# Side-chain changes in a minibinder against Thomasclavelia matrixin

The starting design is a 64-residue minibinder that rests its second and third helices against a matrixin from Thomasclavelia and lays a short terminal strand alongside one of the target's strands. Every structure and outcome here is a computed prediction, and none comes from a binding measurement.

Target sequence, possibly one domain of the protein: MKRNRKKFIILSVLAILLLNTKNLNAYTFWQTGVTNPRAVTVYNVFNTSGYLNSLNYYKKWTNTGIMFATFNNGLSSDVLVNISDIDNGTYGVTTYKSIGKFTIVYYKAFKNASSIVQQETVVHEFGHALGLGHTQTSNESKSVMRALGFNKKAYPLSDDINGIKAKYNF

Starting binder sequence: MVKKVVDALEDFYAKNPGADAETLFDTVDANNEKFGATDDEKLEVEVELFKFIKEKLPGMVQEY

Co-folded model of the target and the binder:
């Protein structure tokens, strides 16, 4: 009886996890995200000075009510930001470094993009640093976290707000 | 210079399979300094590091 209960509990937990990974909500989770969204540290490292207006759009996440303040802690910052001239067909890449620590690189497609596309890309990549994955294609119009393309709205949308509240239990 | 840092990364991983992303970043950072990489070379190395992490640790990278 205990052996059957353990097997049943394991199968039930797996079924719950499978339902969550199929995610009838549109937002998805990727990594834990920055540890404290109320005191995020961000540092612009290489080749960023000509793009500060666009790069500062990561602060639009404060409109969710979840992220309150940002600081600069130099190379010890939670999120390190670079811009590159390499043309690799990608606007930006966010890499998980360790718990609560990320790097973001924006590439030549970003540099050549219009301001609104730059700004939406910046908001998108910072969503990854907050632990969000890409939204499902059926919900692209309600999320900055769409896998492809742009809404031309460089701020968190309704799906993104719901995802951040779920991620950080607000 | 980029090749030296990338070769050192590959050698490090061969000797330390299962190294996490933080360890790979740390070894690249140390070798960038050791070999005197310029800011531009560090950016090229970072592209190669991203490709390496994408291949070895695919859950650690998001592309847009």
């Amino acid at each position: 009886m205990k052996r059957n209960r353990k097997k049943f509990i394991i199968l039930s937990v797996l079924a719950i996890l499978l339902l969550n990974t199929k995610n009838l909500n549109a937002y998805t989770f990727w990594q834990t995200g920055v540890t404290n969204p109320r005191a995020v540290t961000v540092y612009n490292v290489f080749n960023t000075s000509g793009y500060l207006n666009s790069l500062n759009y990561y602060k639009k996440w404060t409109n969710t009510g979840i992220m309150f303040a940002t600081f600069n802690n130099g190379l010890s910052s939670d999120v390190l930001v670079n811009i590159s001239d390499i043309d690799n067909g990608t606007y930006g890449v966010t890499t998980y470094k360790s718990i609560g620590k990320f790097t973001i690189v924006y590439y030549k497609a970003f540099k050549n993009a219009s301001s609104i596309v730059q700004q939406e890309t910046v908001v998108h990549e910072f969503g990854h640093a907050l632990g969000l994955g890409h939204t499902q294609t059926s919900n692209e119009s309600k999320s900055v976290m769409r896998a492809l393309g742009f809404n031309k709205k460089a701020y968190p949308l309704s799906d993104d707000i719901n995802g951040i509240k779920a991620k950080y239990n607000f | 210079m980029v090749k030296k840092v990338v070769d050192a990364l590959e050698d490090f991983y061969a000797k330390n399979p299962g190294a996490d992303a933080e360890t790979l970043f740390d070894t690249v950072d140390a070798n960038n300094e050791k070999f005197g990489a310029t800011d531009d070379e560090k950016l090229e190395v970072e592209v190669e590091l991203f490709k390496f992490i994408k291949e070895k640790l695919p859950g650690m990278v998001q592309e847009y």

On the binder's second helix, Ala21, Glu22 and Phe25 gather around target Lys97. On the third, Asp39, Lys42 and Leu43 meet target Phe46, while Glu46, Val47, Phe50 and Ile53 lie across the target's strands and adjoining loops. The binder's tail, from Gly59 to Tyr64, attaches through backbone hydrogen bonds and side-chain packing.

Each step alters the incumbent, the best design so far. Changes always refer to binder residues, and target residues are marked as such.

## Step 1: Met60 to Arg

Met60, in the loop before the terminal strand, leans on target Tyr96 and pairs with its backbone. Changing it to Arg is predicted to weaken binding, so Met stays. The variant cannot be placed reliably on the target, which leaves its contacts unknown. A charged group may be a poor substitute for methionine's nonpolar surface here.

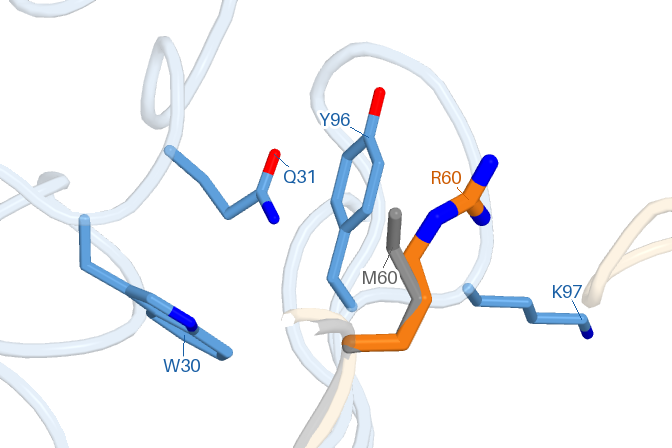
Met60 to Arg near target Trp30, Gln31, Tyr96 and Lys97, with the old side chain gray, the new one orange and target residues blue. Throughout, dashed lines are the polar contacts of just the one model drawn; the text counts only contacts that most of the models share.

## Step 2: Ala21 to Leu and Tyr64 to Phe

Ala21, which touches target Lys97, becomes Leu, and Tyr64 becomes Phe. The tyrosine sits among target Thr121, His124, Ala147, Leu148 and Phe150 and hydrogen-bonds to the backbone of target Gly149.

The pair scores below the incumbent and is dropped. No dependable binding arrangement emerges. Phe lacks the hydroxyl for that hydrogen bond and Leu adds bulk, but either change could be responsible.

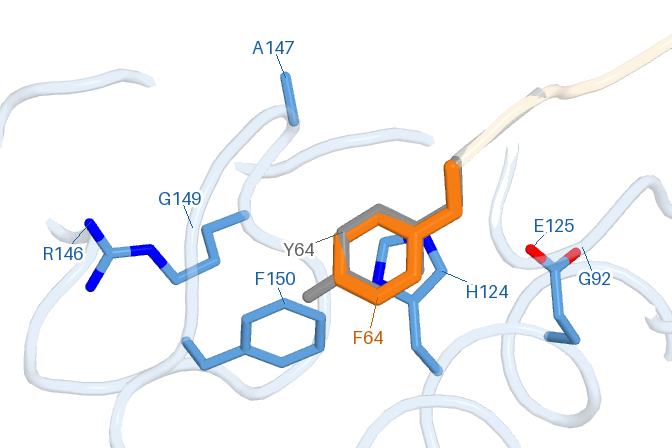
Tyr64 to Phe among target His124, Ala147, Gly149 and Phe150.

## Step 3: Tyr64 to Leu

Tyr64 alone changes to Leu, in its pocket between target His124 and Phe150. This is expected to hurt, and the incumbent stands. The binder's position becomes uncertain, plausibly because leucine supplies neither the broad ring nor the polar tip of tyrosine.

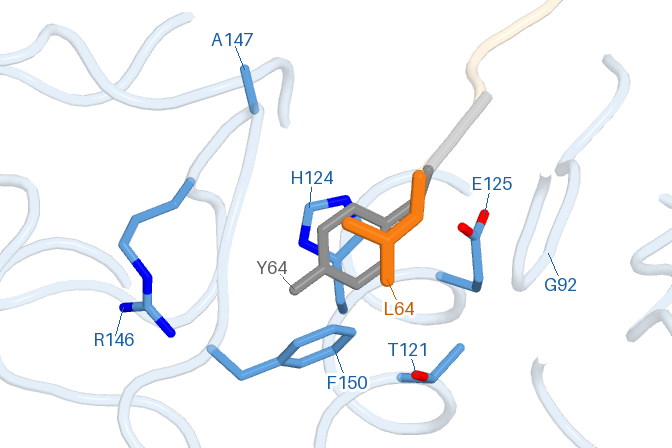
Tyr64 to Leu beside target Thr121, His124, Ala147 and Phe150.

## Step 4: Ile53 to Tyr

Ile53, on the third helix, rests against target Thr95. With Tyr in its place the design scores about level with the incumbent, and Ile is retained.

Tyr53 keeps that contact and hydrogen-bonds to target Lys97, which also gains a salt bridge to binder Glu46. However, binder Glu22 loses its backbone bond to the same lysine, and binder Phe25 trades target Thr95 and Thr103 for Tyr96. The gains and losses may cancel.

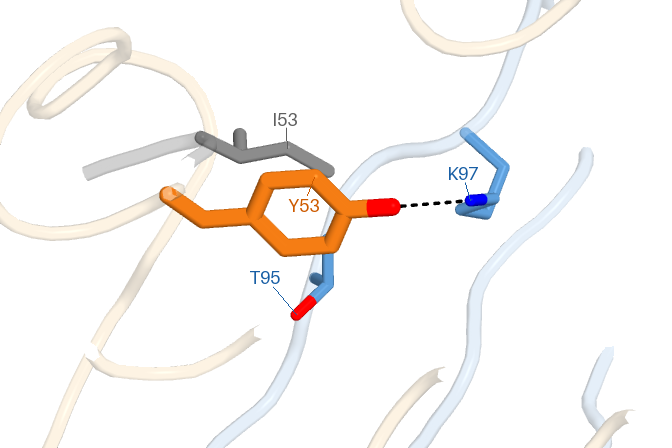
Ile53 to Tyr next to target Thr95 and Lys97.

## Step 5: Phe25 to Gln and Leu43 to Phe

Phe25, which covers target Thr95, Lys97 and Thr103, becomes Gln. Leu43, which touches target Phe46 and Asn82, becomes Phe. Together they are predicted to diminish binding, and neither is kept. The modelled complex is too uncertain to interpret. Lost aromatic packing at position 25 and crowding at 43 are both possible causes.

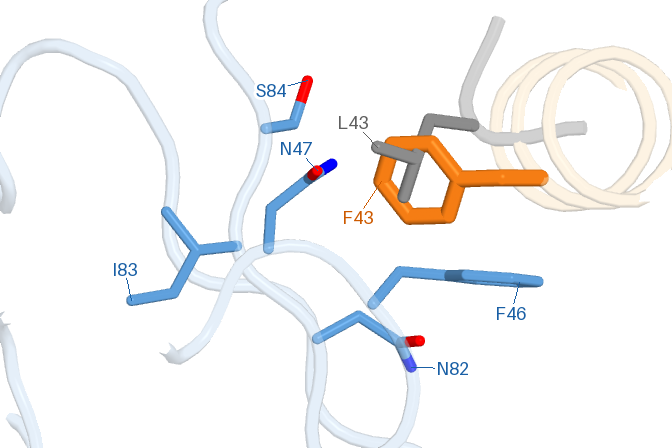
Leu43 to Phe near target Phe46, Asn47, Asn82 and Ser84.

## Step 6: Tyr64 to Ile

Ile replaces Tyr64, whose side chain reaches target Gly149 while its backbone pairs with target Tyr91 and Gly92. The variant scores below the incumbent and is set aside. As with Leu, it finds no convincing placement, suggesting that hydrophobicity alone does not satisfy this pocket.

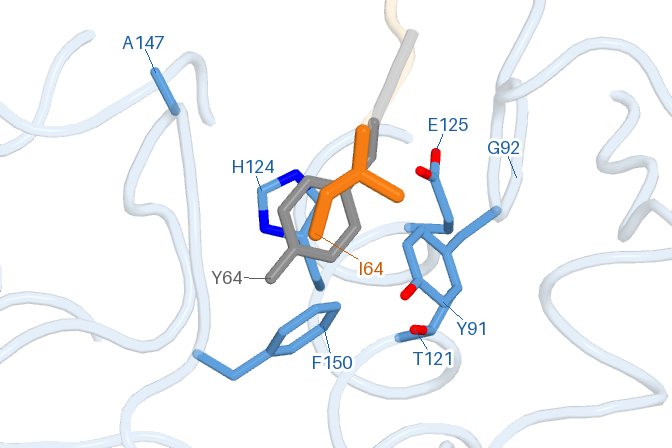
Tyr64 to Ile with target Tyr91, Gly92, His124 and Phe150.

## Step 7: Asp39 to Glu

Asp39, early in the third helix, lies against target Phe46. Lengthening it to Glu leaves predicted binding essentially unchanged, and the incumbent remains. Glu39 touches the same ring and carries the same charge, so the extra methylene apparently offers little.

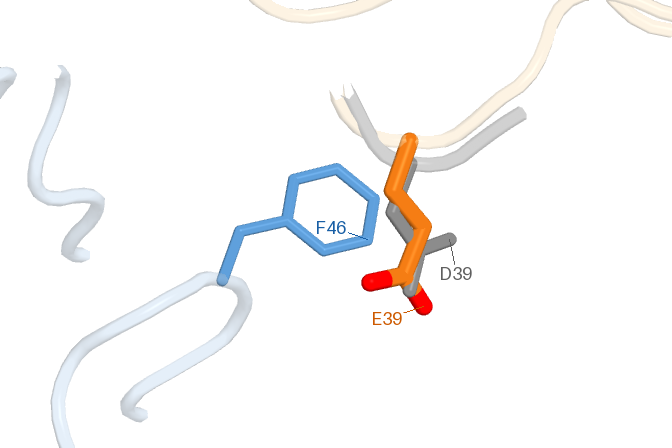
Asp39 to Glu beside target Phe46.

## Step 8: Ala21 to Thr and Asp39 to Ser

Ala21, against target Lys97, becomes Thr, and Asp39, against target Phe46, becomes Ser. The combination is predicted to boost binding greatly, and both changes enter the new incumbent.

Thr21 contacts target Tyr96 as well as Lys97 and hydrogen-bonds to the lysine's backbone. Ser39 still touches target Phe46, while binder Glu46 loses its hydrogen bond to target Asn82. Threonine may help by satisfying an exposed backbone group, and serine by removing a charge beside an aromatic ring. Neither is tested alone, so the credit cannot be divided.

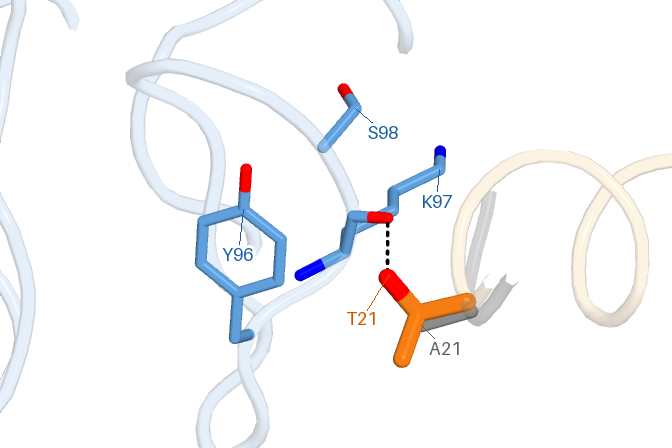
Ala21 to Thr alongside target Tyr96, Lys97 and Ser98.

## Step 9: Ser39 to Trp

Ser39, the small neighbor of target Phe46, changes to Trp. The change is expected to hurt, so Ser stays.

Trp39 reaches target Val45 and Phe46, and binder Asp40 also meets that phenylalanine. But binder Lys42 leaves it, binder Glu46 leaves target Val105, and binder Tyr64 leaves target Leu148. The large indole probably makes room for itself at the expense of packing elsewhere.

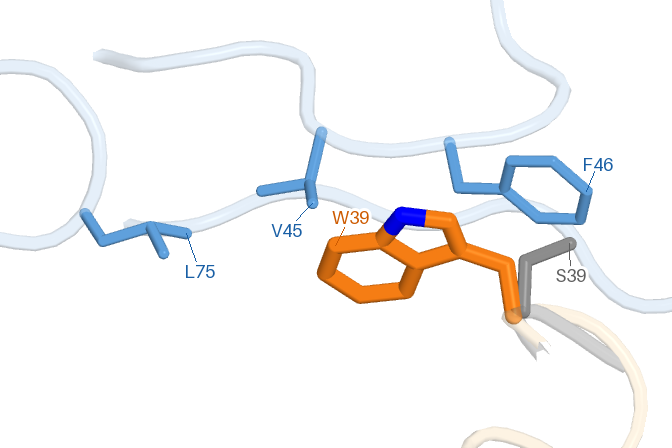
Ser39 to Trp near target Val45, Phe46 and Leu75.

## Step 10: Glu22 to His

Glu22, on the second helix, pairs its backbone with that of target Lys97 and touches target Ser98. With His here, the design scores far below the incumbent and is rejected. His22 preserves the same contacts, so they do not explain the drop. One possibility is the loss of a longer-range attraction between glutamate and the target lysine.

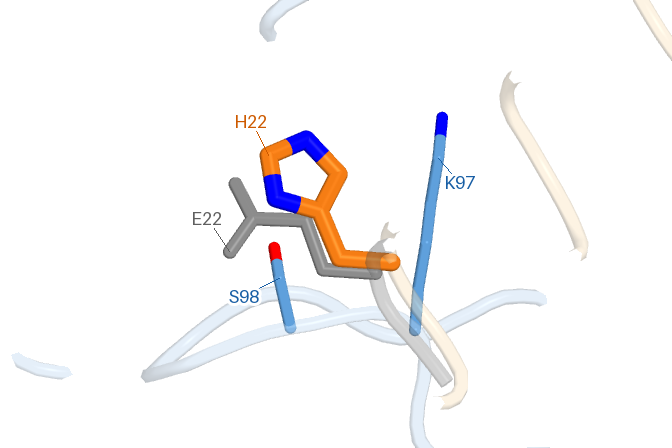
Glu22 to His beside target Lys97 and Ser98.

## Step 11: Glu22 to Phe

The same Glu22, next to target Lys97 and Ser98, now becomes Phe. This is predicted to weaken binding sharply, and Glu is retained. Again the backbone bond and packing survive. The cost may lie in something they do not capture, such as charge or solvation.

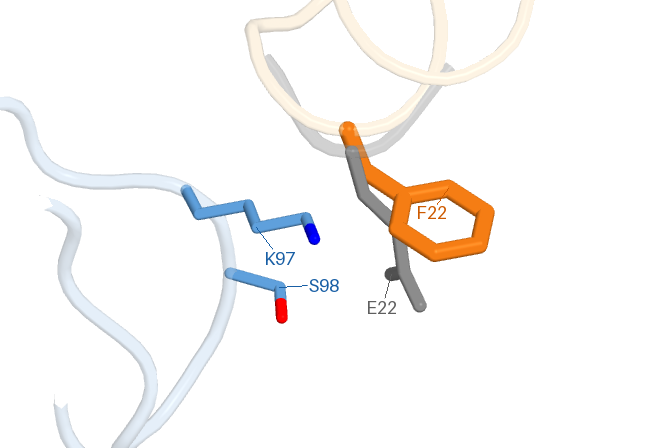
Glu22 to Phe next to target Lys97 and Ser98.

## Step 12: Leu43 to Glu and Tyr64 to Leu

Leu43, against target Phe46 and Asn82, becomes Glu, while Tyr64, in the pocket by target His124 and Gly149, becomes Leu. The result scores far below the incumbent and is discarded.

Glu43 keeps target Phe46 and hydrogen-bonds to target Asn47, but binder Ser39 and Lys42 come away from the phenylalanine. Leu64 retains backbone pairing yet no longer reaches target Ala147, Leu148 or Gly149. New hydrogen bonds from binder Glu63 to target Thr90 and His134 evidently do not compensate. Both changes may contribute, in unknown shares.

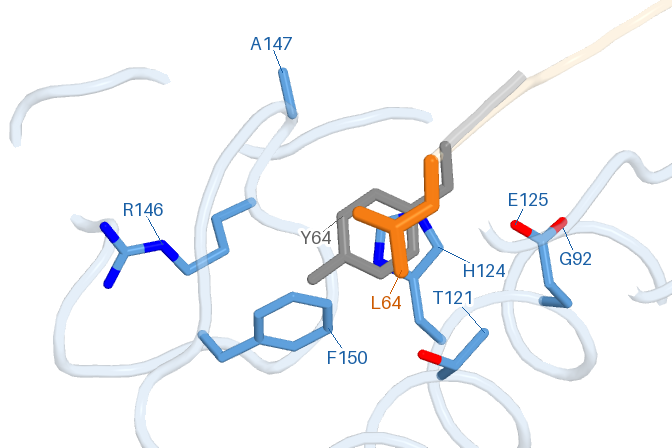
Tyr64 to Leu among target Gly92, Thr121, His124, Ala147 and Phe150.

## Step 13: Glu22 to Asp

Changing Glu22 to Asp shortens the side chain beside target Lys97 and Ser98 while conserving its charge. It is predicted to diminish binding severely, and the incumbent stands.

The contacts are once more unchanged and offer no explanation. Since Asp fares badly along with His and Phe, charge alone cannot account for the preference. Glutamate's reach, or its greater tendency to form a helix, may matter too.

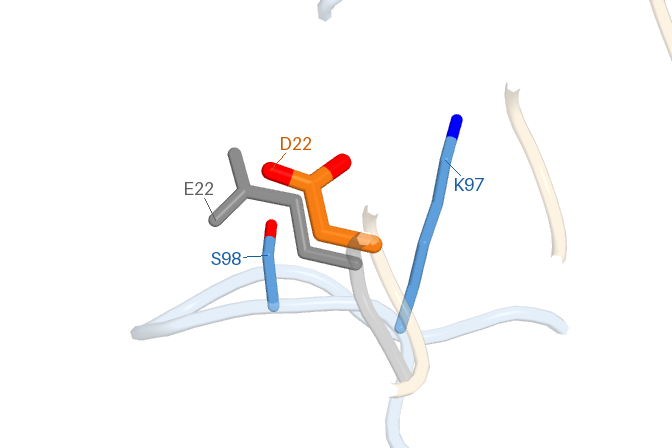
Glu22 to Asp with target Lys97 and Ser98.

## Step 14: Glu44 to Gln

Glu44, on the third helix, only grazes target Ile86. Its neutral counterpart Gln probably scores below the incumbent, though the call is uncertain, and it is not adopted. Gln44 makes steadier contact with that isoleucine, so the contacts give no clear reason for a loss.

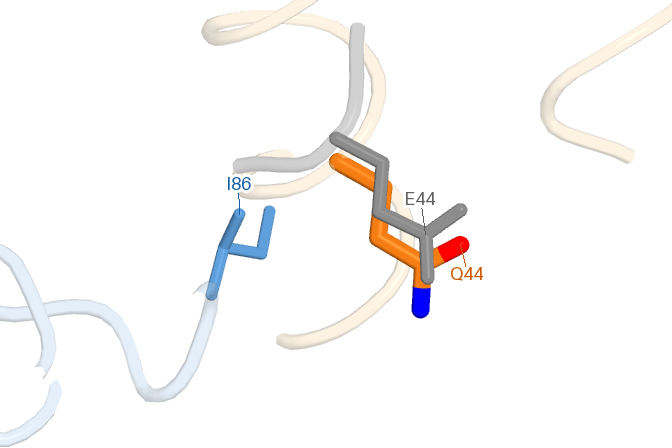
Glu44 to Gln beside target Ile86.

## Step 15: Met60 to Tyr

Met60, which lies against target Tyr96 and pairs with its backbone, changes to Tyr. This is predicted to strengthen binding, and the variant becomes the incumbent.

Tyr60 keeps those interactions and also reaches target Gln31. A flat, uncharged ring likely spans these target residues better than flexible methionine, without the charge that Arg brings in step 1.

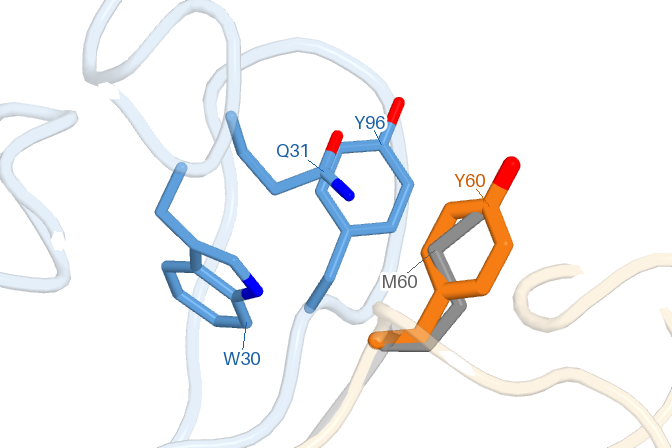
Met60 to Tyr among target Trp30, Gln31 and Tyr96.

## Step 16: Glu44 to Asp

In the current incumbent, Glu44 rests against target Ile86. Shortening it to Asp is expected to hurt, so Glu stays.

Asp44 has no lasting contact with the target, and binder Glu46 exchanges packing on target Val105 for a hydrogen bond to target Asn82. Reduced reach or a less stable helix could be the cause. The doubtful result for Gln hints that length is not everything here.

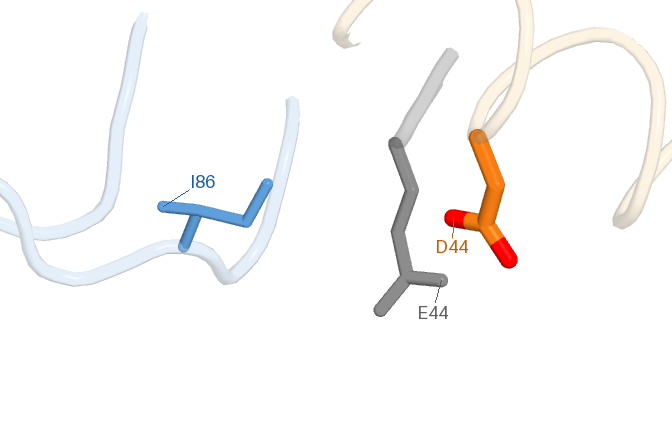
Glu44 to Asp near target Ile86.

## Step 17: Leu43 to Gln

Leu43, now nestled against target Phe46, Asn82 and Ser84, changes to Gln. The variant is predicted to weaken binding greatly and is dropped.

Gln43 hydrogen-bonds to target Asn47 but gives up the leucine's packing, and binder Ser39 and Lys42 also lose target Phe46. The pattern resembles that of Glu43 in step 12. Leucine seems to hold this end of the helix against the ring in a way that a polar side chain cannot.

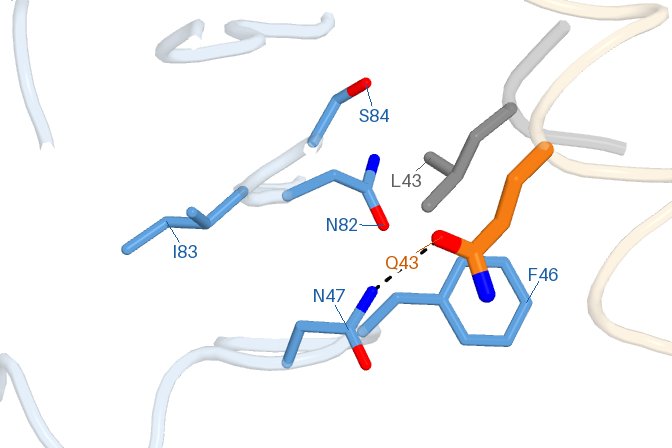
Leu43 to Gln with target Phe46, Asn47, Asn82 and Ser84.

## Step 18: Glu46 to Leu

Binder Glu46, midway along the third helix, hydrogen-bonds to target Thr103 and touches target Val105. Replacing it with Leu is expected to help, and the change is carried forward.

Leu46 lies against target Asn82, Thr103 and Val105. Binder Phe50 gains target Thr95 and Thr103 while leaving Tyr107, binder Leu43 leaves target Asn82, and binder Thr21 adds a hydrogen bond to the backbone of target Tyr96. This face of the target's strands probably suits a nonpolar side chain better than a carboxylate, which is costly to shield from water.

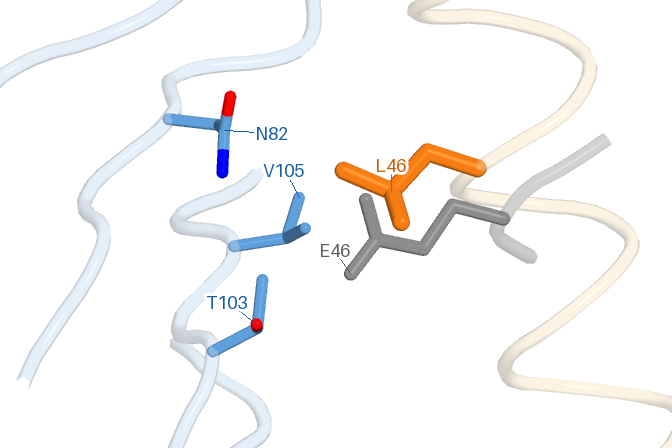
Glu46 to Leu against target Asn82, Thr103 and Val105.

## The final design

The best design combines Ala21 to Thr, Asp39 to Ser, Glu46 to Leu and Met60 to Tyr. It scores far above the start, and its interface is predicted with confidence.

Final binder sequence: MVKKVVDALEDFYAKNPGADTETLFDTVDANNEKFGATSDEKLEVLVELFKFIKEKLPGYVQEY

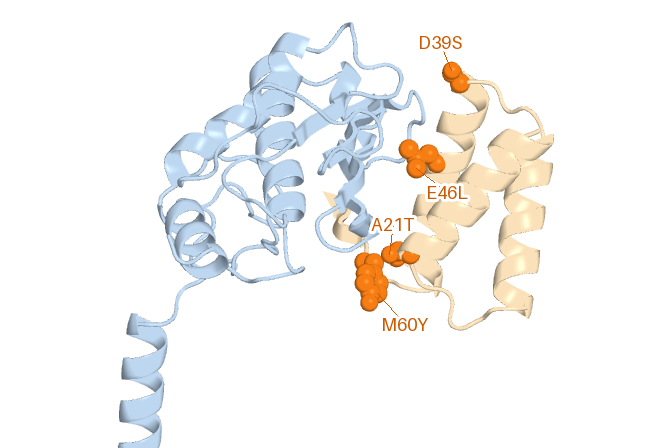
The whole final complex, with the target pale blue, the binder pale orange and side chains that differ from the start as orange spheres.

## What this target wants from a binder

The predictions favor a tail that pairs with the target's backbone and carries tyrosines at positions 60 and 64. Binder Tyr60 spans target Gln31 and Tyr96, while binder Tyr64 fills the pocket by target His124 and bonds to target Gly149.

On the second helix, they favor Glu specifically at 22, along with a small hydroxyl-bearing Thr at 21, tested only together with Ser39. On the third, they favor Leu43 against target Phe46 and Leu46 over target Thr103 and Val105, with binder Phe25 and Phe50 extending the nonpolar surface.

The predictions argue against aliphatic replacements at 64, Arg at 60, polar residues at 43, a bulky Trp at 39 and shortening the glutamates at 22 or 44. They also give little reason to trade established packing for an extra hydrogen bond.